The target, a pentatricopeptide repeat-containing protein from Trapa: MYASCLSSAESDSFIDLPDCKHDPVRSVFKKMPKRNVVAWNTLITWYVRTERYTKTISQFRMMIKTVIKPSPVSFINVFPAVSGVGRIKLANYLYGLVLKLGHDFVGDLYIISSTIVMYAELGCLDIARKIFELWRSTRKF

The starting design, a 66-residue minibinder: MKLSSEEEDKEFEEYLKKFKSRYKKVTKKRDEILAALVKKLENGDTDEDKIFEIMKKADDVVKIVK

Predicted structure:
């Protein structure tokens, strides 16, 4: 029997295969009675550090779907996955979401810097430079 | 006041380089905390309050850089 995690012929919603059952971070996450943003960030971080970019993005989407407001850390953890899969449209959506969330997010040096790096890694240097110039004063303080 | 095109490119590149270096240090610390959490979970430790405290610690490391 080989990697049946790649088999998508049967169902859209089904349980992970045996190797996925030894995911201790996912296991603890599922058992938590209340899954706050810190728990979601931990799961997202686990997937991005193990270079599972598609899962990183899907868990970020699931967090939003369950009406959990992303924190600055949520964006910082998901941005490398977006540039890793090369999805410019998703980068535009996430940057738009950062702008909508207001001053606590757009004034955060790490969020703005990570956004610039995400676009630069996607090859969108004109957008990266625009953001760099727009937020120049934020970077100084 | 306008910077030359060469000066703007150099400033932009230096900014990216400095940020990537700081980000690497911060994420390395985050990853060390997460690796310690995974080790604790693999040893069968299930104290939910301590597990959440470690999760929060890893989360807070990323917030510190301002």
């Amino acid at each position: 029997m080989y990697a049946s995690c790649l088999s998508s012929a049967e169902s859209d919603s089904f349980i992970d295969l045996p190797d996925c059952k030894h995911d201790p971070v996912r296991s603890v996450f599922k058992k938590m009675p209340k899954r706050n943003v810190v728990a979601w960030n931990t799961l997202i971080t686990w997937y991005v550090r193990t270079e599972r970019y598609t899962k990183t993005i899907s868990q970020f989407r699931m967090m939003i779907k369950t009406v959990i407001k992303p924190s600055p850390v949520s964006f910082i953890n998901v941005f490398p996955a977006v540039s890793g899969v090369g999805r410019i449209k998703l980068a535009n959506y996430l940057y738009g979401l950062v702008l909508k969330l207001g001053h606590d997010f757009v004034g955060d040096l790490y969020i703005i810097s990570s956004t610039i790096v995400m676009y630069a890694e996607l090859g969108c240097l004109d957008i990266a430079r625009k953001i760099f110039e727009l937020w120049r004063s934020t970077r100084k303080f | 006041m306008k910077l030359s095109s060469e000066e703007e490119d150099k400033e932009f590149e230096e900014y990216l380089k400095k940020f990537k270096s700081r980000y690497k240090k911060v994420t390395k610390k985050r990853d060390e905390i997460l690796a310690a959490l995974v080790k604790k979970l693999e040893n069968g430790d299930t104290d939910e309050d301590k597990i959440f405290e470690i999760m929060k610690k890893a989360d807070d490391v990323v917030k510190i850089v301002k």

The site is a long, mostly helical surface. The binder's first helix runs from target F132 and R129, past target S113 and Y110, to target W46, R49 and V28. Its second helix returns over target V38, N41, T42 and V73. All structures and binding effects here are computed and would need experiments to confirm them. Each mutant is compared with the reference, the best design so far, which is initially the starting design. Substitutions are always in the binder.

Q: What verdict would you give D9S, Y15F and K66P for binding the target?

A: Neutral; predicted binding is about flat, so the reference stays. Binder S9 replaces a salt bridge to target R129 with a hydrogen bond. F15 lacks the hydroxyl that bonds to target S113, but its ring still lies against target I116 and F132. P66 gives up a salt bridge to target D108. Together, these polar losses seem tolerable.

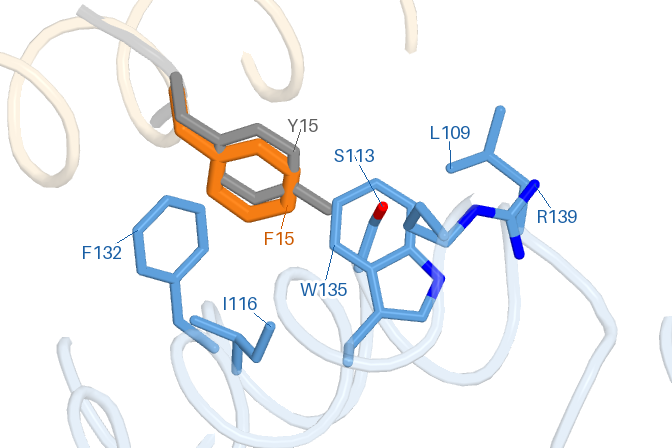
Y15F beside target S113, I116 and F132, with the old side chain gray, the new one orange and target residues blue. Throughout, dashed lines are the polar contacts of just the one model drawn; the discussion ignores those that don't recur across predictions.

Q: How does the mutant with E11D and D59Y bind compared with the reference?

A: It is predicted to bind far more weakly and is dropped. In the reference, E11 pairs with target R136, while D59 hydrogen-bonds to target N41 between V38 and V73. The mutant cannot be placed reliably, so its contacts are unknown. Aspartate may be too short at 11, or tyrosine too bulky at 59.

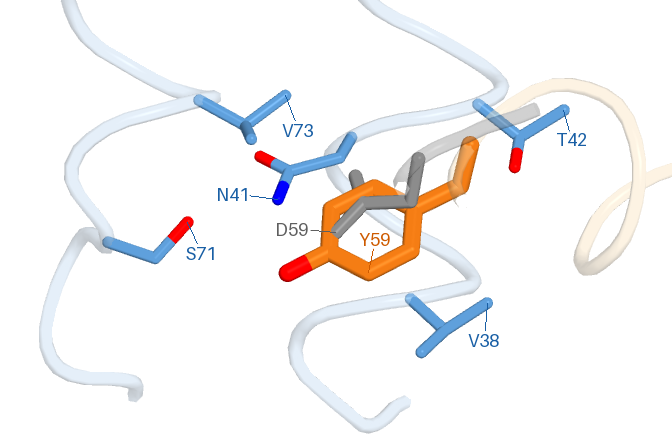
D59Y among target V38, N41, T42 and V73.

Q: What binding outcome do you expect from D9Y, V26L and L41F?

A: Likely much impaired, so none is kept. Beforehand, binder D9 pairs with target R129, V26 touches target Y110, and L41 meets target P24 and V28. All three replacements add bulk, but with no trustworthy model of the mutant complex, contacts cannot show which is responsible.

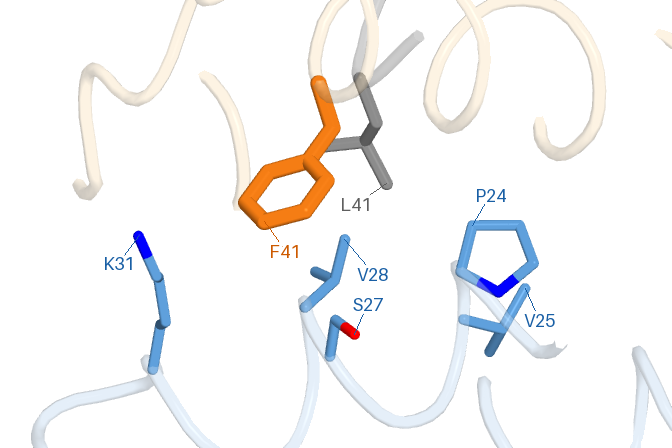
L41F near target P24, S27, V28 and K31.

Q: Are F19H, R22H and K63Y together an improvement or a regression?

A: An improvement in predicted binding, and this mutant becomes the reference. H19 keeps a ring against target S114 and V117 and hydrogen-bonds to target S113, as binder Y15 stops doing so. H22 rests on target Y110, which arginine only grazes. Y63 replaces lysine's contact to target V73 with packing against target Y110 and a hydrogen bond to D108. Rings bearing polar groups plausibly suit this partly polar patch, though no single substitution can take the credit.

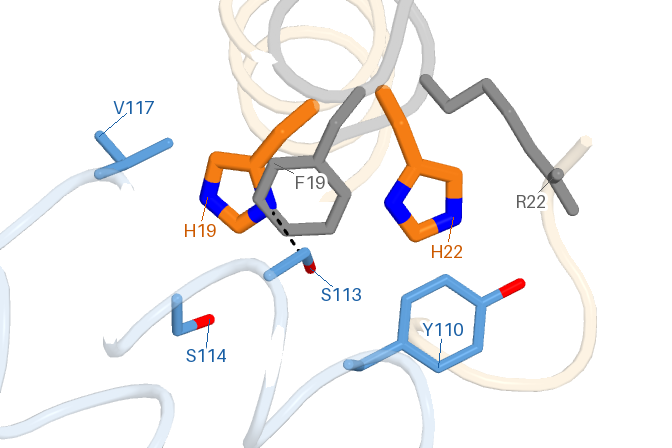
F19H and R22H with target Y110, S113, S114 and V117.

Q: Is binding enhanced by R30H, E48L and Y63I?

A: No, it is predicted to be greatly diminished, and the reference stands. H30 still touches target T45 but loses the longer arginine's hydrogen bond to target N77. I63 gives up target D108 and Y110 and only brushes V73. L48 leaves target P33 for little in return. The two missing hydrogen bonds may explain much of the decline.

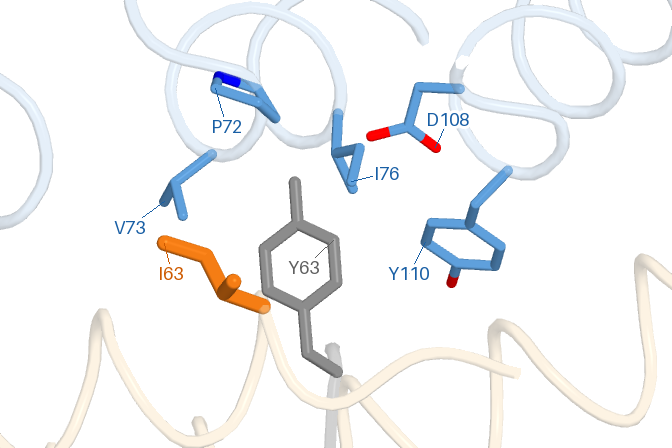
Y63I near target V73, D108 and Y110.

Q: What is your verdict on M55L with D59A?

A: Unfavourable; computed binding falls steeply, and both are discarded. Binder M55 spans target M32, A39 and T42, whereas the branched leucine reaches only T42. A59 still touches target N41 but loses the hydrogen bond to it, along with the contact to target V73. Both substitutions appear to loosen the second helix's hold.

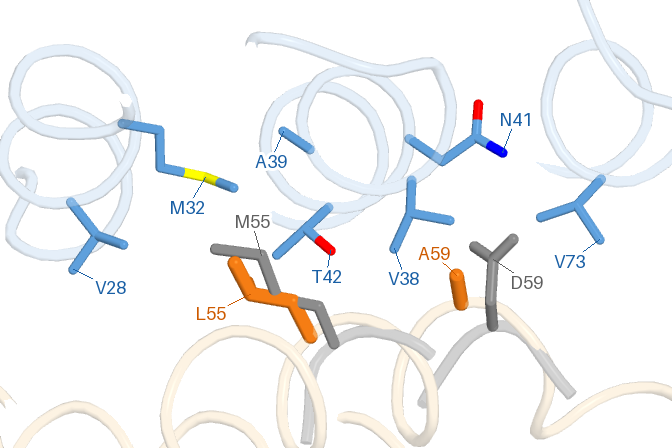
M55L and D59A facing target M32, A39, N41, T42 and V73.

Q: How does binding with D31F and M55N compare with the reference?

A: It is modelled as much weaker, so neither carries forward. F31 lies against target W46, R49 and T50 but forfeits aspartate's salt bridge to R49. N55 gains a hydrogen bond to target T42 and loses target A39. The new contacts apparently cannot replace the charge pair, the methionine's hydrophobic reach, or both.

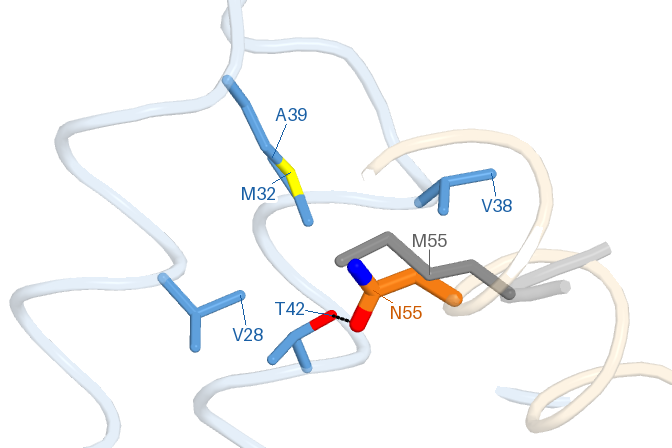
M55N beside target M32, A39 and T42.

Q: What outcome would you expect for H22R, E48M and M55Y?

A: Likely severely impaired, leaving the reference unchanged. R22 keeps contact with target Y110, and M48 moves from target P33 to V28, K31 and M32. Y55 retains only target T42 of methionine's partners, while the distant binder F12 and H19 also lose contacts. A rigid ring at 55 may fit poorly and shift the whole binder.

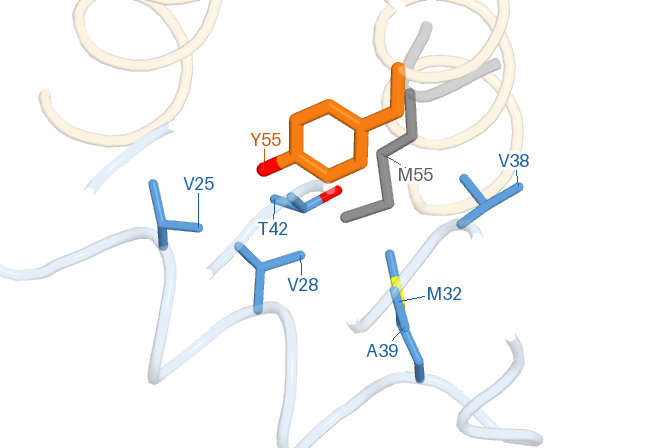
M55Y with target V28, M32, A39 and T42.

Q: Is the mutant with T27G and L41F an improvement or a regression?

A: A predicted improvement, and it becomes the reference. Binder L41 touches only target V28, whereas the broader F41 also covers target S27 and K31. Position 27 of the binder makes little contact as either threonine or glycine. The ring's wider reach is a plausible cause, but L41F also appears in an earlier mutant that fares badly, so the accompanying substitutions matter and G27 may contribute.

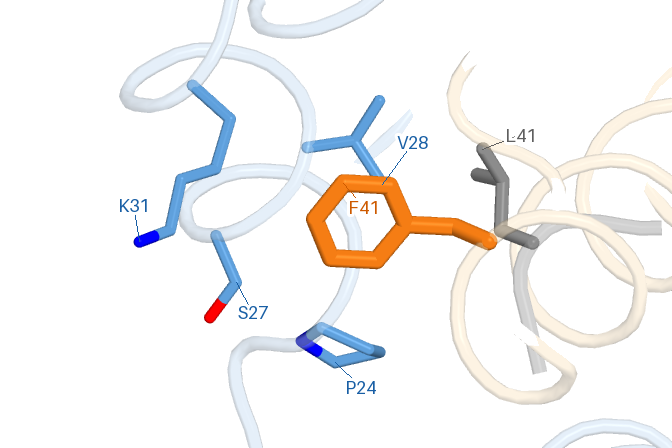
L41F beside target P24, S27, V28 and K31.

Q: Do E48M and D59N enhance binding?

A: No, predicted binding is essentially unaltered, and neither is adopted. M48 keeps target P33 and adds K31 and M32. N59 preserves the hydrogen bond to target N41 and adds others to target T42 and the V38 backbone, while leaving V73. Binder I51 loses target M32, so gains and losses may cancel.

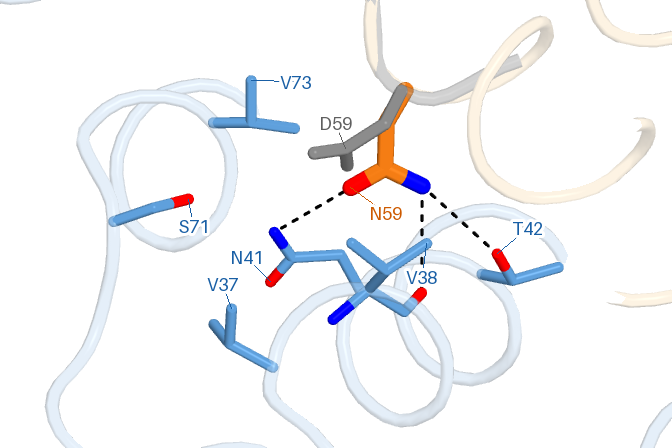
D59N among target V38, N41, T42 and V73.

Q: What verdict would you give H22T with D31Y?

A: Unfavourable; modelled binding drops sharply, and the reference stays. The small T22 loses target Y110. Y31 trades the salt bridge to target R49 for packing against target W46, R49 and T50. Binder H19 also loses its bond to target S113, although Y23 gains one. Again an aromatic residue at 31 accompanies a large loss, but the missing ring at 22 could matter as much.

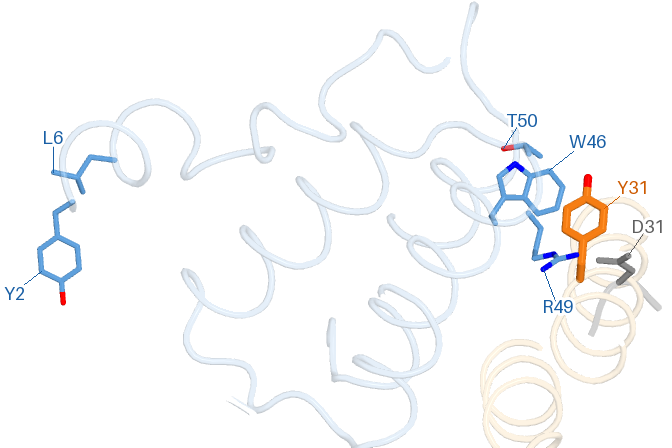
D31Y next to target W46, R49 and T50.

Q: How does the mutant carrying S5K, K17R and D59N bind relative to the reference?

A: It is predicted to bind about as well and is not retained. Binder positions 5 and 17 have no lasting contact with the target before or after. N59 again hydrogen-bonds to target N41, T42 and the V38 backbone, which suggests that position 59 can do without a negative charge.

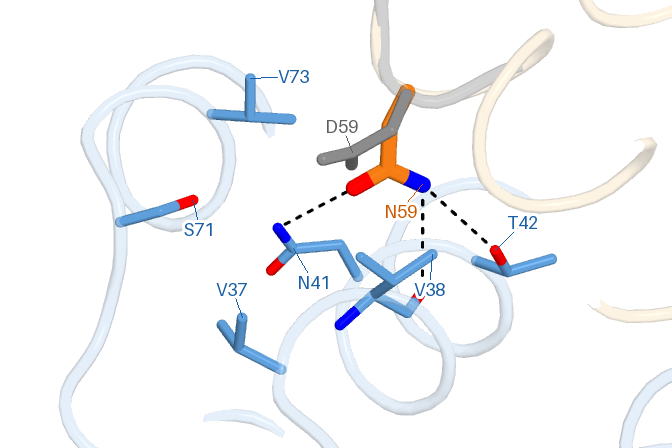
D59N with target V38, N41 and T42.

Q: What is the expected outcome of S5K with F52M?

A: Likely comparable to the reference, which remains in place. The flexible M52 settles against target N36 and V38, whereas phenylalanine only skims target M32 and N36. K5 brings a positive charge near target R129, where serine makes no stable contact. The effects may be small, or may offset each other.

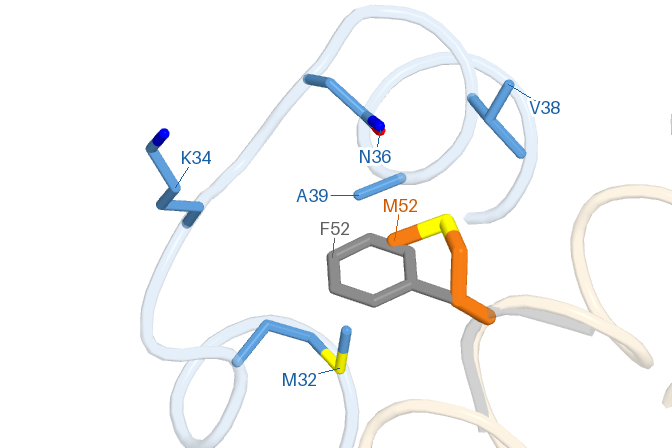
F52M near target M32, N36 and V38.

Q: Are K28E and E42L an improvement or a regression?

A: Neither; computed binding is on par, and the reference is kept. Binder residue 28 scarcely reaches target R49 with either charge, and L42 loses glutamate's faint contact with target P24. Both positions seem too peripheral for these changes to count.

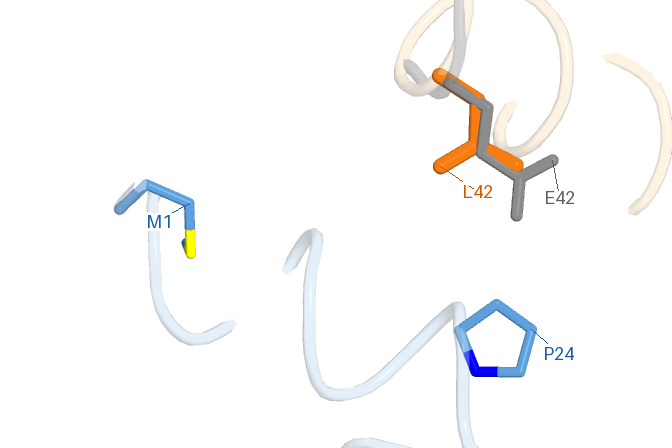
E42L with target M1 and P24.

Q: Is binding enhanced by L16V, A58V and D59N?

A: No, it is expected to be essentially unchanged, so none is carried forward. The shorter V16 keeps target V117 but loses A120, while V58 reaches target T45, which alanine does not. N59 repeats its hydrogen bonds to target V38, N41 and T42. Once more, the extra bonds come with no net predicted gain.

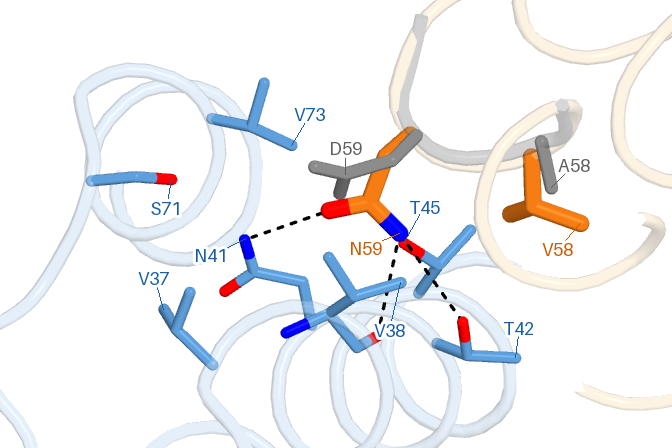
D59N and A58V facing target V38, N41, T42 and T45.

Q: What is your verdict on L3F, L34P and E42V?

A: Unfavourable; predicted binding goes far down, and the mutant is set aside. In the reference, L3 and E42 make little or no contact, while L34 rests on target W46. The mutant has no dependable bound structure to inspect. Proline is the likeliest cause, since it lacks the backbone hydrogen donor needed within a helix.

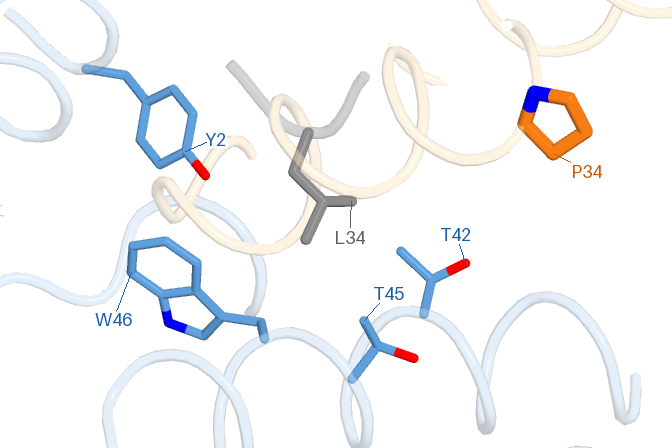
L34P, overlaid on the earlier design's pose, near target T42, T45 and W46.

The best design overall combines F19H, R22H, T27G, L41F and K63Y, and is predicted to bind far better than the start, with a confidently modelled interface: MKLSSEEEDKEFEEYLKKHKSHYKKVGKKRDEILAALVKKFENGDTDEDKIFEIMKKADDVVYIVK

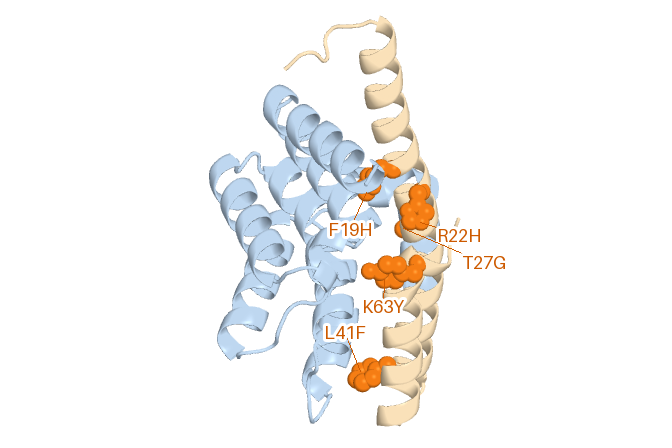
The whole final complex, with the target pale blue, the binder pale orange and side chains that differ from the start as orange spheres.

The predictions favour a binder with rings that can both pack and hydrogen-bond around target D108, Y110 and S113, as H19, H22 and Y63 do collectively. Near target V28, they favour a broad hydrophobic F41, in company with G27. At the opposite end, binder F12 and Y15 supply aromatic packing against target I116 and F132, and the hydroxyl at 15 appears dispensable.

In the middle, the favoured designs keep a long R30 bonding to target N77, an acidic D31 opposite target R49, L34 against target W46, and a flexible, hydrophobic M55 across target M32, A39 and T42. Position 59 suits a compact polar side chain, aspartate or asparagine, that bonds to target N41.

Because every mutant combines substitutions, the warnings are inferences. The predictions argue against aromatics at 31, proline at 34, leucine, asparagine or tyrosine at 55, alanine or tyrosine at 59, and giving up the hydrogen bonds at 30 and 63. They favour preserving these central interactions over adding contacts at the edges.